# Designing a minibinder for an MT1864/Rv1816-like regulator

The target is an HTH-type transcriptional regulator MT1864/Rv1816-like C-terminal domain-containing protein from Actinomycetes, possibly just one domain of it.

Target sequence: MSGWIFASPIAPPNRRPGSVRHQAALRIEQVLFDLTVELWRTQPFAVHDLAHLPTSLREQLTAYSAAIDGRLPAETAHIFLSCWSRLYGLLCMEILHQLDFAYTDLEPVFEECLRDLAVALGIDDTAA

Starting binder, 64 residues: SLSEQIEASSADFRRALQALHDKGGGHDPKLRRKMKEAFKQTLRLHRAYGIEAFENGIADDDDQ

Predicted starting complex, target first:
């Protein structure tokens, strides 16, 4: 249990409902998801051609898109999941002290992540 | 509270996005800057919320 902060946002069938840590992870994912859906709907951002992805990745993205009722097409879900993985991975490593070997101040690292996410989602139009 | 601040920053993002959409999706540097700053602020607040949630959960019995 200790050390599993945000480590289980996709829990196995017997996940612990109501855990504050699990609920926090679900809220962060939901927020980024909702923002991405609204953004795609009104200010579409660049996506990668699915035909150029490995078959397994393309099939998984297609299944995920269907599971969320097509709210993000598969190519858009690809960008969202990449952004989510980066954001959540960084937060988990920060909280679990997995970056202390390199950093004593993670604020600039987190800000760089936010900038890169904003670029990926077409929010930051000053980056090429 | 952090929840209230998250709700406020999320609302700021949606307002800026809606305003851009209402202007035909065109370029408006002021609105795009507001949208970017609200996006970042929402995620900053969620980072703070995640850290707080970890601190509240440290009372697990693994250290016994």
């Amino acid at each position: 249990m200790s050390g599993w902060i945000f480590a289980s946002p996709i829990a196995p069938p017997n996940r612990r409902p109501g855990s504050v840590r699990h609920q926090a992870a679900l809220r962060i994912e939901q927020v980024l998801f909702d923002l991405t859906v609204e953004l795609w709907r009104t200010q579409p951002f660049a996506v990668h051609d699915l035909a150029h992805l490995p078959t397994s990745l393309r099939e998984q993205l297609t299944a995920y898109s269907a599971a969320i009722d097509g709210r993000l097409p598969a190519e858009t879900a690809h960008i969202f999941l990449s952004c989510w993985s980066r954001l959540y991975g960084l937060l988990c490593m920060e909280i679990l002290h997995q970056l202390d070997f390199a950093y004593t101040d993670l604020e600039p690292v987190f800000e760089e992540c936010l900038r890169d996410l904003a670029v990926a989602l077409g929010i930051d139009d000053t980056a090429a | 509270s952090l929840s209230e601040q998250i709700e406020a920053s999320s609302a700021d993002f949606r307002r800026a996005l809606q305003a851009l959409h209402d202007k035909g999706g065109g370029h408006d540097p002021k609105l795009r800057r507001k949208m970017k700053e609200a996006f970042k602020q929402t995620l900053r607040l969620h980072r703070a919320y995640g850290i707080e949630a970890f601190e509240n959960g440290i009372a697990d019995d693994d250290d016994q």

The site is a largely helical, hydrophobic stretch of the target, running from Ile95 past Leu91 and Leu114 to a loop at Ile123, with acidic residues along its edges. The binder lays its second helix along this stretch, while its first helix meets the target around Leu35 and Thr42.

All structures and outcomes here are computed, and none has been tested in the laboratory. Each candidate is compared with the parent sequence, the best design up to that point.

## R47N + G50L + D60Y

What happens if we shorten an arginine, enlarge a glycine and make a loop residue aromatic?

Prediction: Affinity is much lower. The binder's Asn47 still touches the target's Leu91 and Phe110, but loses the arginine's salt bridges to Glu94 and Glu107. Leu50 gains contacts with Ile10, Ala24, Ala25 and Leu91, and Tyr60 only grazes Arg16. The lost charge pairing is a plausible cause, though no mutation is isolated.

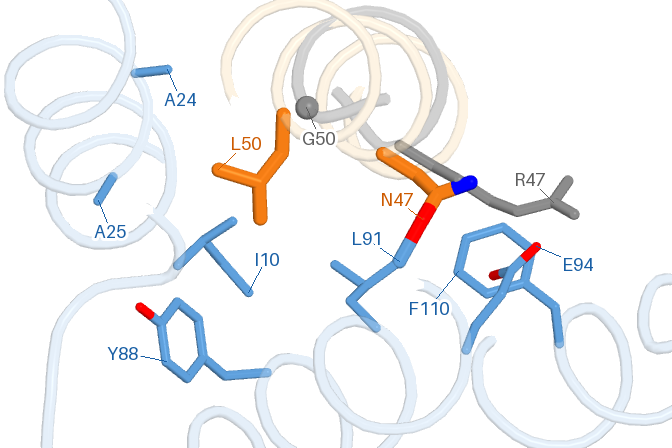
R47N and G50L near target Ala24, Leu91 and Glu94, with old side chains gray, new ones orange and target residues blue. The close-ups each come from a single predicted structure, whose polar contacts are dashed; the text counts only contacts that most of the models share.

## F13T + R32I + K36R

How does the binder fare with a smaller residue 13 and new side chains facing the target's loop?

Prediction: It is expected to be a weaker binder. Ile32 touches the target's Ile123 but cannot replace the arginine's hydrogen bonds to the Gly122 and Ile123 backbone, or its salt bridge to Asp125. Arg36 touches more of the target but loses the salt bridge to Asp124. Thr13 stays on Leu35, and the pose shifts.

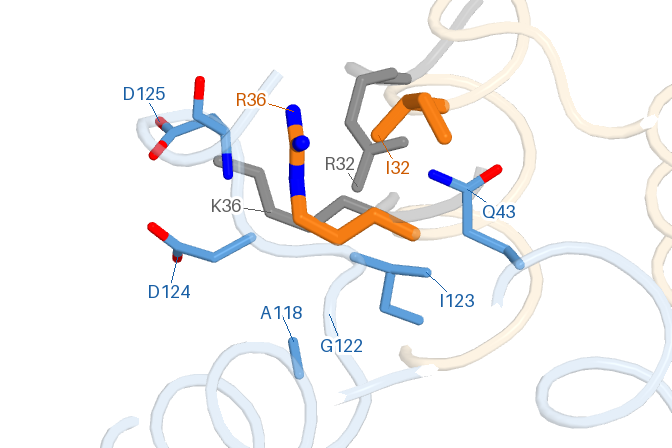
K36R and R32I beside target Gly122, Ile123, Asp124 and Asp125.

## T42W

Does a tryptophan suit binder position 42?

Prediction: Affinity is lower. Trp42 rests against the target's Val31 and Leu35, which threonine only brushed, but binder Leu43 loses Leu87 and Arg47 loses Leu91. The bulky ring may prop the helix away from the surface.

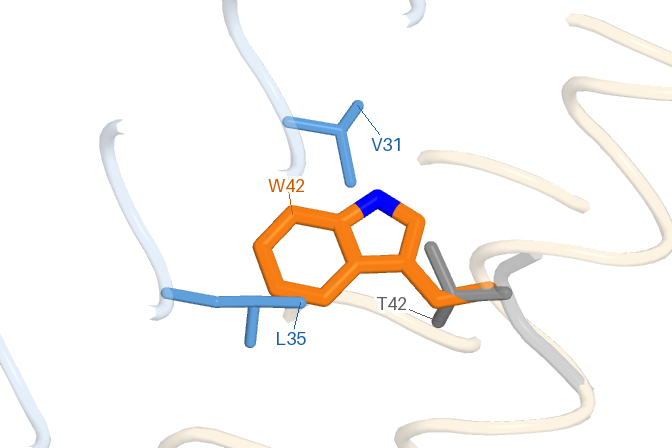
T42W beside target Val31 and Leu35.

## F39H + T42V + D62L

What about histidine at 39, with hydrophobic residues at 42 and 62?

Prediction: Affinity is about the same. The binder's Phe39 lay among target Leu32, Leu117, Ala118, Leu121 and Ile123, and histidine keeps only Ile123. Val42 meets Leu35, and Leu62 makes no lasting contact. New contacts from binder Ile6 and Arg14 may offset the losses.

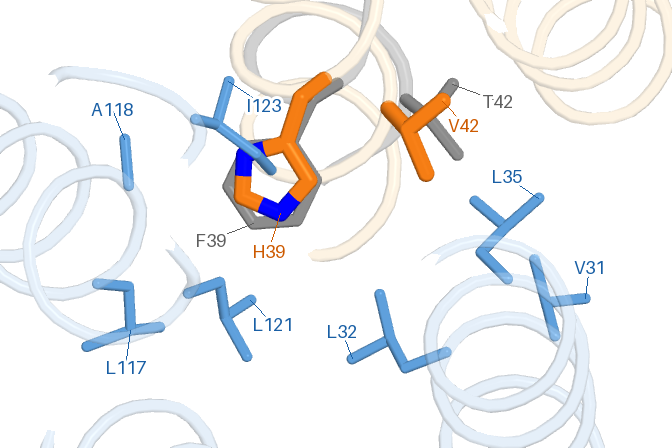
F39H and T42V near target Leu35, Leu117, Leu121 and Ile123.

## R32G

What follows from removing the side chain at binder position 32?

Prediction: This candidate should be a much weaker binder. The hydrogen bonds to the target's loop and the salt bridge to Asp125 vanish, and the pose shifts. Arg32 appears to anchor this end of the helix, and glycine may also make the helix less stable.

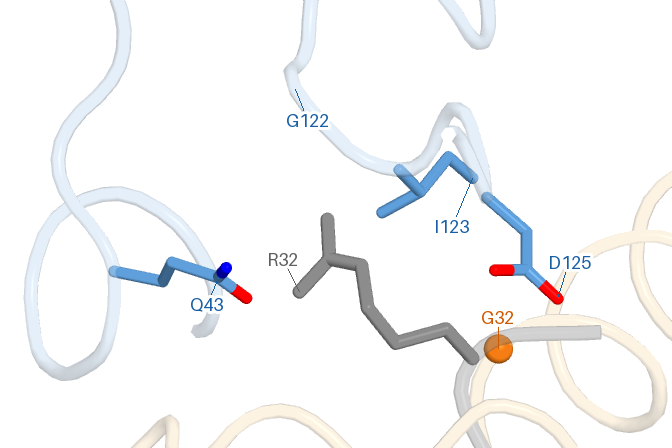
R32G near target Gly122, Ile123 and Asp125.

## F39D + D62N

How is an acid received at 39, alongside a neutral residue at 62?

Prediction: Affinity falls. The binder's Asp39 touches only Ile123, and burying its charge among the target's leucines is probably costly. Asn62, like the aspartate before it, has no lasting target contact.

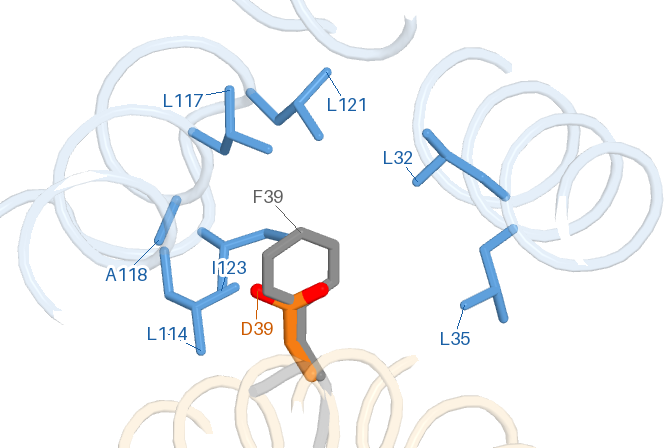
F39D among target Leu32, Leu117, Leu121 and Ile123.

## R44Y + Y49W + D62E

What do new aromatics at 44 and 49 and a longer acid at 62 bring?

Prediction: Affinity is much lower, and the binder has no reliable modelled position. In the parent sequence, Arg44 pairs with the target's Glu111 and Tyr49 hydrogen-bonds to Arg27. Losing either could matter, but we cannot say which does.

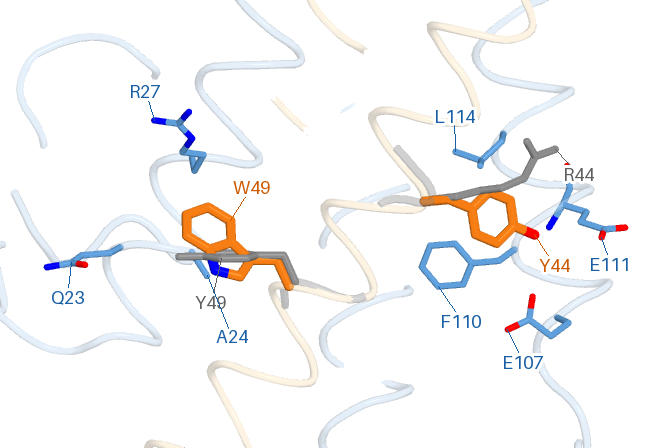
R44Y and Y49W near target Ala24, Arg27 and Glu111.

## K40R + L43Y + Y49P

Suppose we place arginine at 40, tyrosine at 43 and proline at 49?

Prediction: A much weaker binder is expected, with an uncertain pose. Tyrosine may crowd the space where Leu43 met the target's Leu87 and Leu114, and proline tends to break helices. Replacing Lys40, which also touched Leu114, is the mildest change chemically.

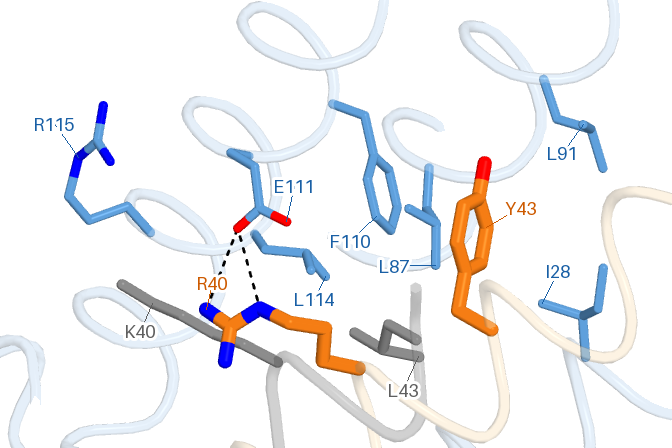
L43Y and K40R near target Leu87, Glu111 and Leu114.

## L43R + R47I + I51V

Can charge and hydrophobicity trade places at 43 and 47, with a smaller residue 51?

Prediction: Affinity drops sharply, and no dependable pose emerges. The binder's Arg43 would bring charge against target Leu87 and Leu114, while Ile47 cannot pair with Glu94 or Glu107. The original Ile51 made only marginal contact.

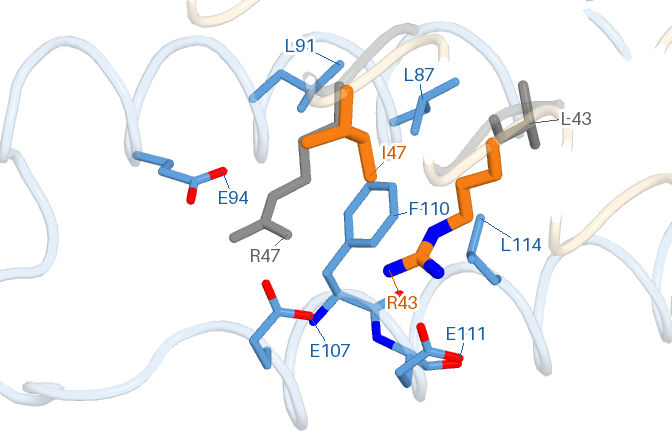
L43R and R47I overlaid on the parent's pose, near target Leu87, Glu94, Glu107 and Leu114.

## L17Y + F39H

How does histidine at 39 do when paired with tyrosine at 17?

Prediction: Affinity is far lower, and the binder's placement is unclear. Tyrosine may be too large where Leu17 met the target's Glu38, Leu39 and Gln43. F39H was tolerated earlier, but with different partners, so it cannot be cleared of blame.

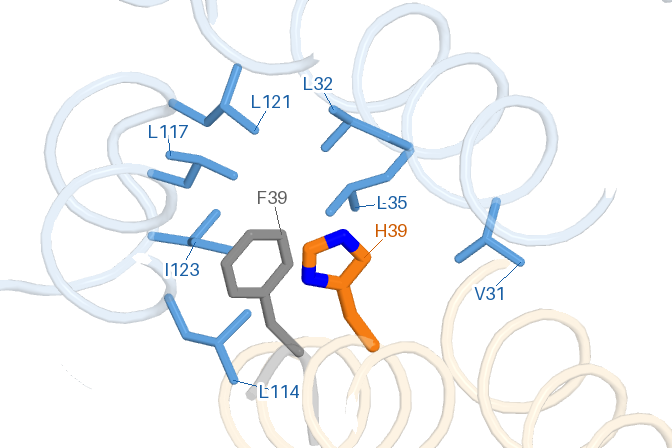
F39H near target Leu32, Leu117, Leu121 and Ile123.

## F13M + R47N + F54L

What if both these phenylalanines become aliphatic and residue 47 becomes asparagine?

Prediction: The candidate is expected to be a far weaker binder, without a trustworthy pose. It gives up the rings that touched the target's Leu35 and Ile95, along with Arg47's charge. Every replacement of Arg47 so far has fared badly, though always in combination.

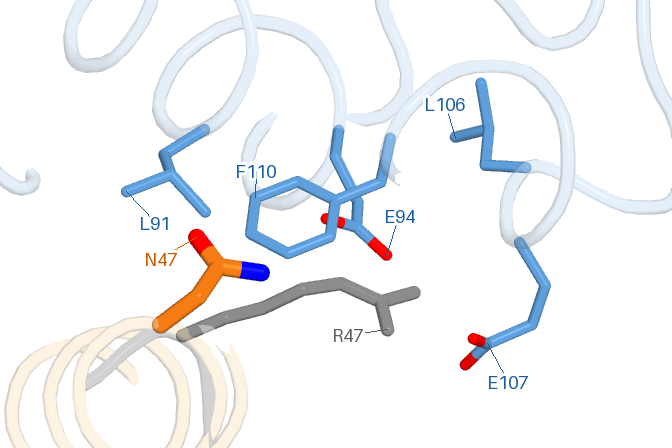
R47N overlaid on the parent's pose, near target Leu91, Glu94, Glu107 and Phe110.

## G50F

What does phenylalanine alone do at binder position 50?

Prediction: Affinity is higher. Glycine hardly reached the target's Ile95, whereas the ring settles among Ala24, Ala25, Ile28, Tyr88, Leu91 and Ile95, apparently filling a vacant hydrophobic pocket. This suggests that bulk at 50 was not the first candidate's problem. G50F is carried into the new parent sequence.

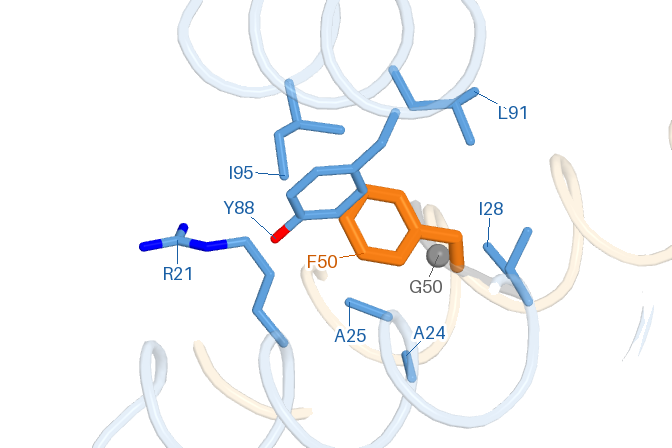
G50F among target Ala24, Ile28, Tyr88, Leu91 and Ile95.

## F39Y

Does a hydroxyl on the binder's Phe39 make a difference?

Prediction: Affinity is essentially unchanged. Tyr39 hydrogen-bonds to the backbone of target Leu114 and keeps Ala118 and Ile123, but leaves Leu32, Leu35, Leu117 and Leu121. The trade seems even, and Phe39 stays.

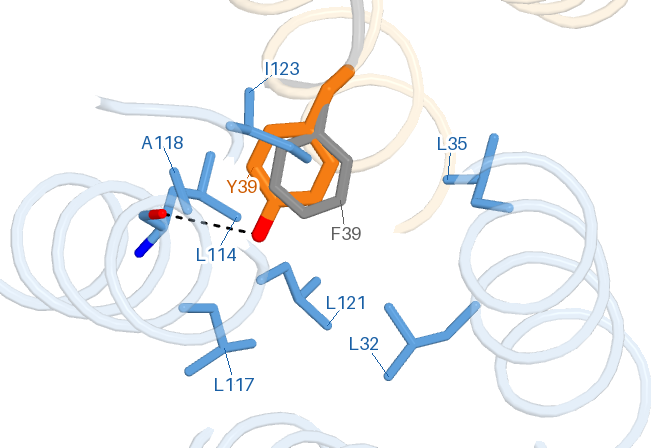
F39Y near target Leu114, Ala118, Leu121 and Ile123.

## M35K

How does lysine compare with methionine at binder position 35?

Prediction: It should make a weaker binder. Lys35 keeps the target's Ile123 and adds a hydrogen bond to Gln43, but binder Arg32 loses its backbone hydrogen bonds and Tyr49 its bond to Arg27. A positive charge so near Arg32 may unsettle that anchor. Met35 stays.

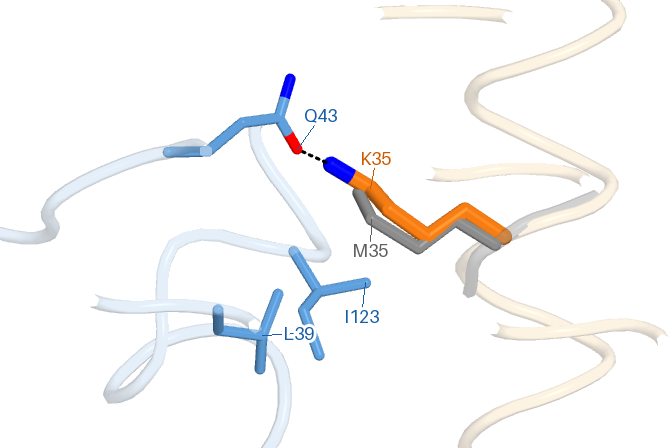
M35K near target Leu39, Gln43 and Ile123.

## L17V + M35L + F54Y

What comes of valine at 17, leucine at 35 and tyrosine at 54?

Prediction: A stronger binder is expected. Val17 trades the target's Glu38, Leu39 and Gln43 for Thr42. Leu35 keeps Ile123 and adds Leu39, while Tyr54 retains the contacts with Arg21 and Ile95. The hydrophobic fit may be better, but no single mutation can claim the credit. All three enter the parent sequence.

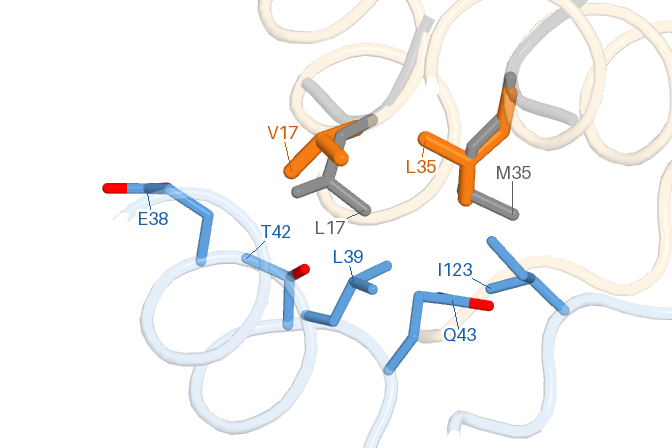
L17V and M35L near target Leu39, Thr42 and Ile123.

## H46L + Y54M

What happens when the rings at 46 and 54 give way to aliphatic side chains?

Prediction: Affinity rises. Leu46 keeps histidine's contacts with the target's Ile28 and Val31, a nonpolar pair it probably suits better, though it does not touch Arg27. Met54 adds Val20 to Arg21 and Ile95, and binder Ser3 gains a hydrogen bond to Arg27. Both mutations are kept, their separate effects unknown.

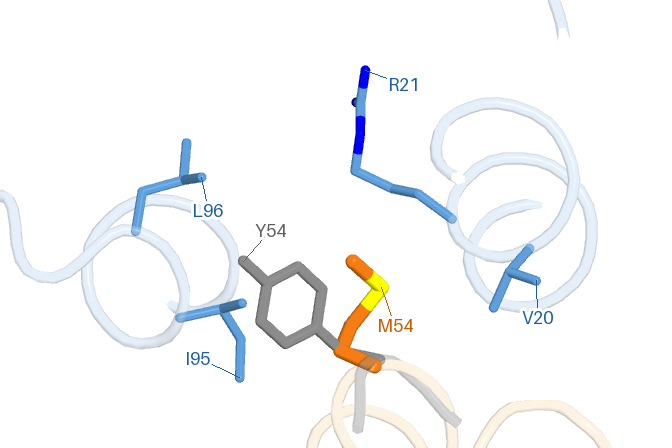
Y54M near target Val20, Arg21 and Ile95.

## What the target wants

The best design is this last candidate, L17V + M35L + H46L + G50F + F54M relative to the start. Its predicted affinity is much higher than the starting binder's, and its interface is modelled with confidence.

Final sequence: SLSEQIEASSADFRRAVQALHDKGGGHDPKLRRKLKEAFKQTLRLLRAYFIEAMENGIADDDDQ

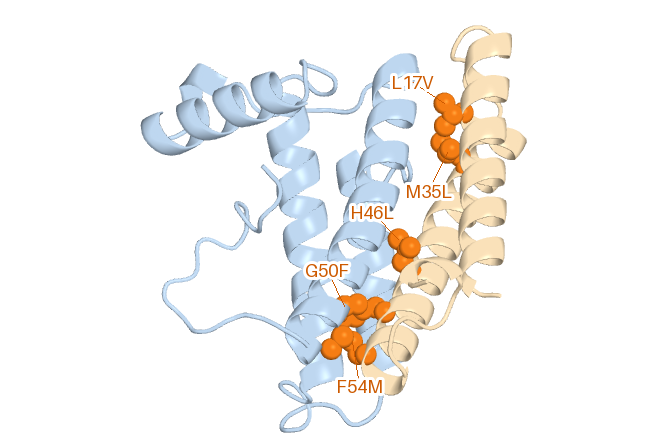
The final complex, with the target pale blue, the binder pale orange and side chains that differ from the start as orange spheres.

The predictions favor a hydrophobic face along the binder's second helix: Leu35, Phe39, Leu43, Leu46, Phe50 and Met54. The clearest gain comes from a large nonpolar ring at 50, in the pocket by the target's Ile28, Tyr88 and Leu91. Position 39 also accepts tyrosine. On the first helix, the best design keeps Phe13 against the target's Leu35 and a compact valine at 17.

They also favor arginines around that face. Binder Arg32 holds the target's backbone at Gly122 and Ile123, and has the most direct support. Arg47 pairs with Glu94 and Glu107, and Arg44 with Glu111, though both were changed only alongside other residues.

The predictions argue against losing those arginines, against tryptophan at 42 and lysine at 35, and, less directly, against charge at 39 or 43, a large ring at 17 or 43, and proline within the helix.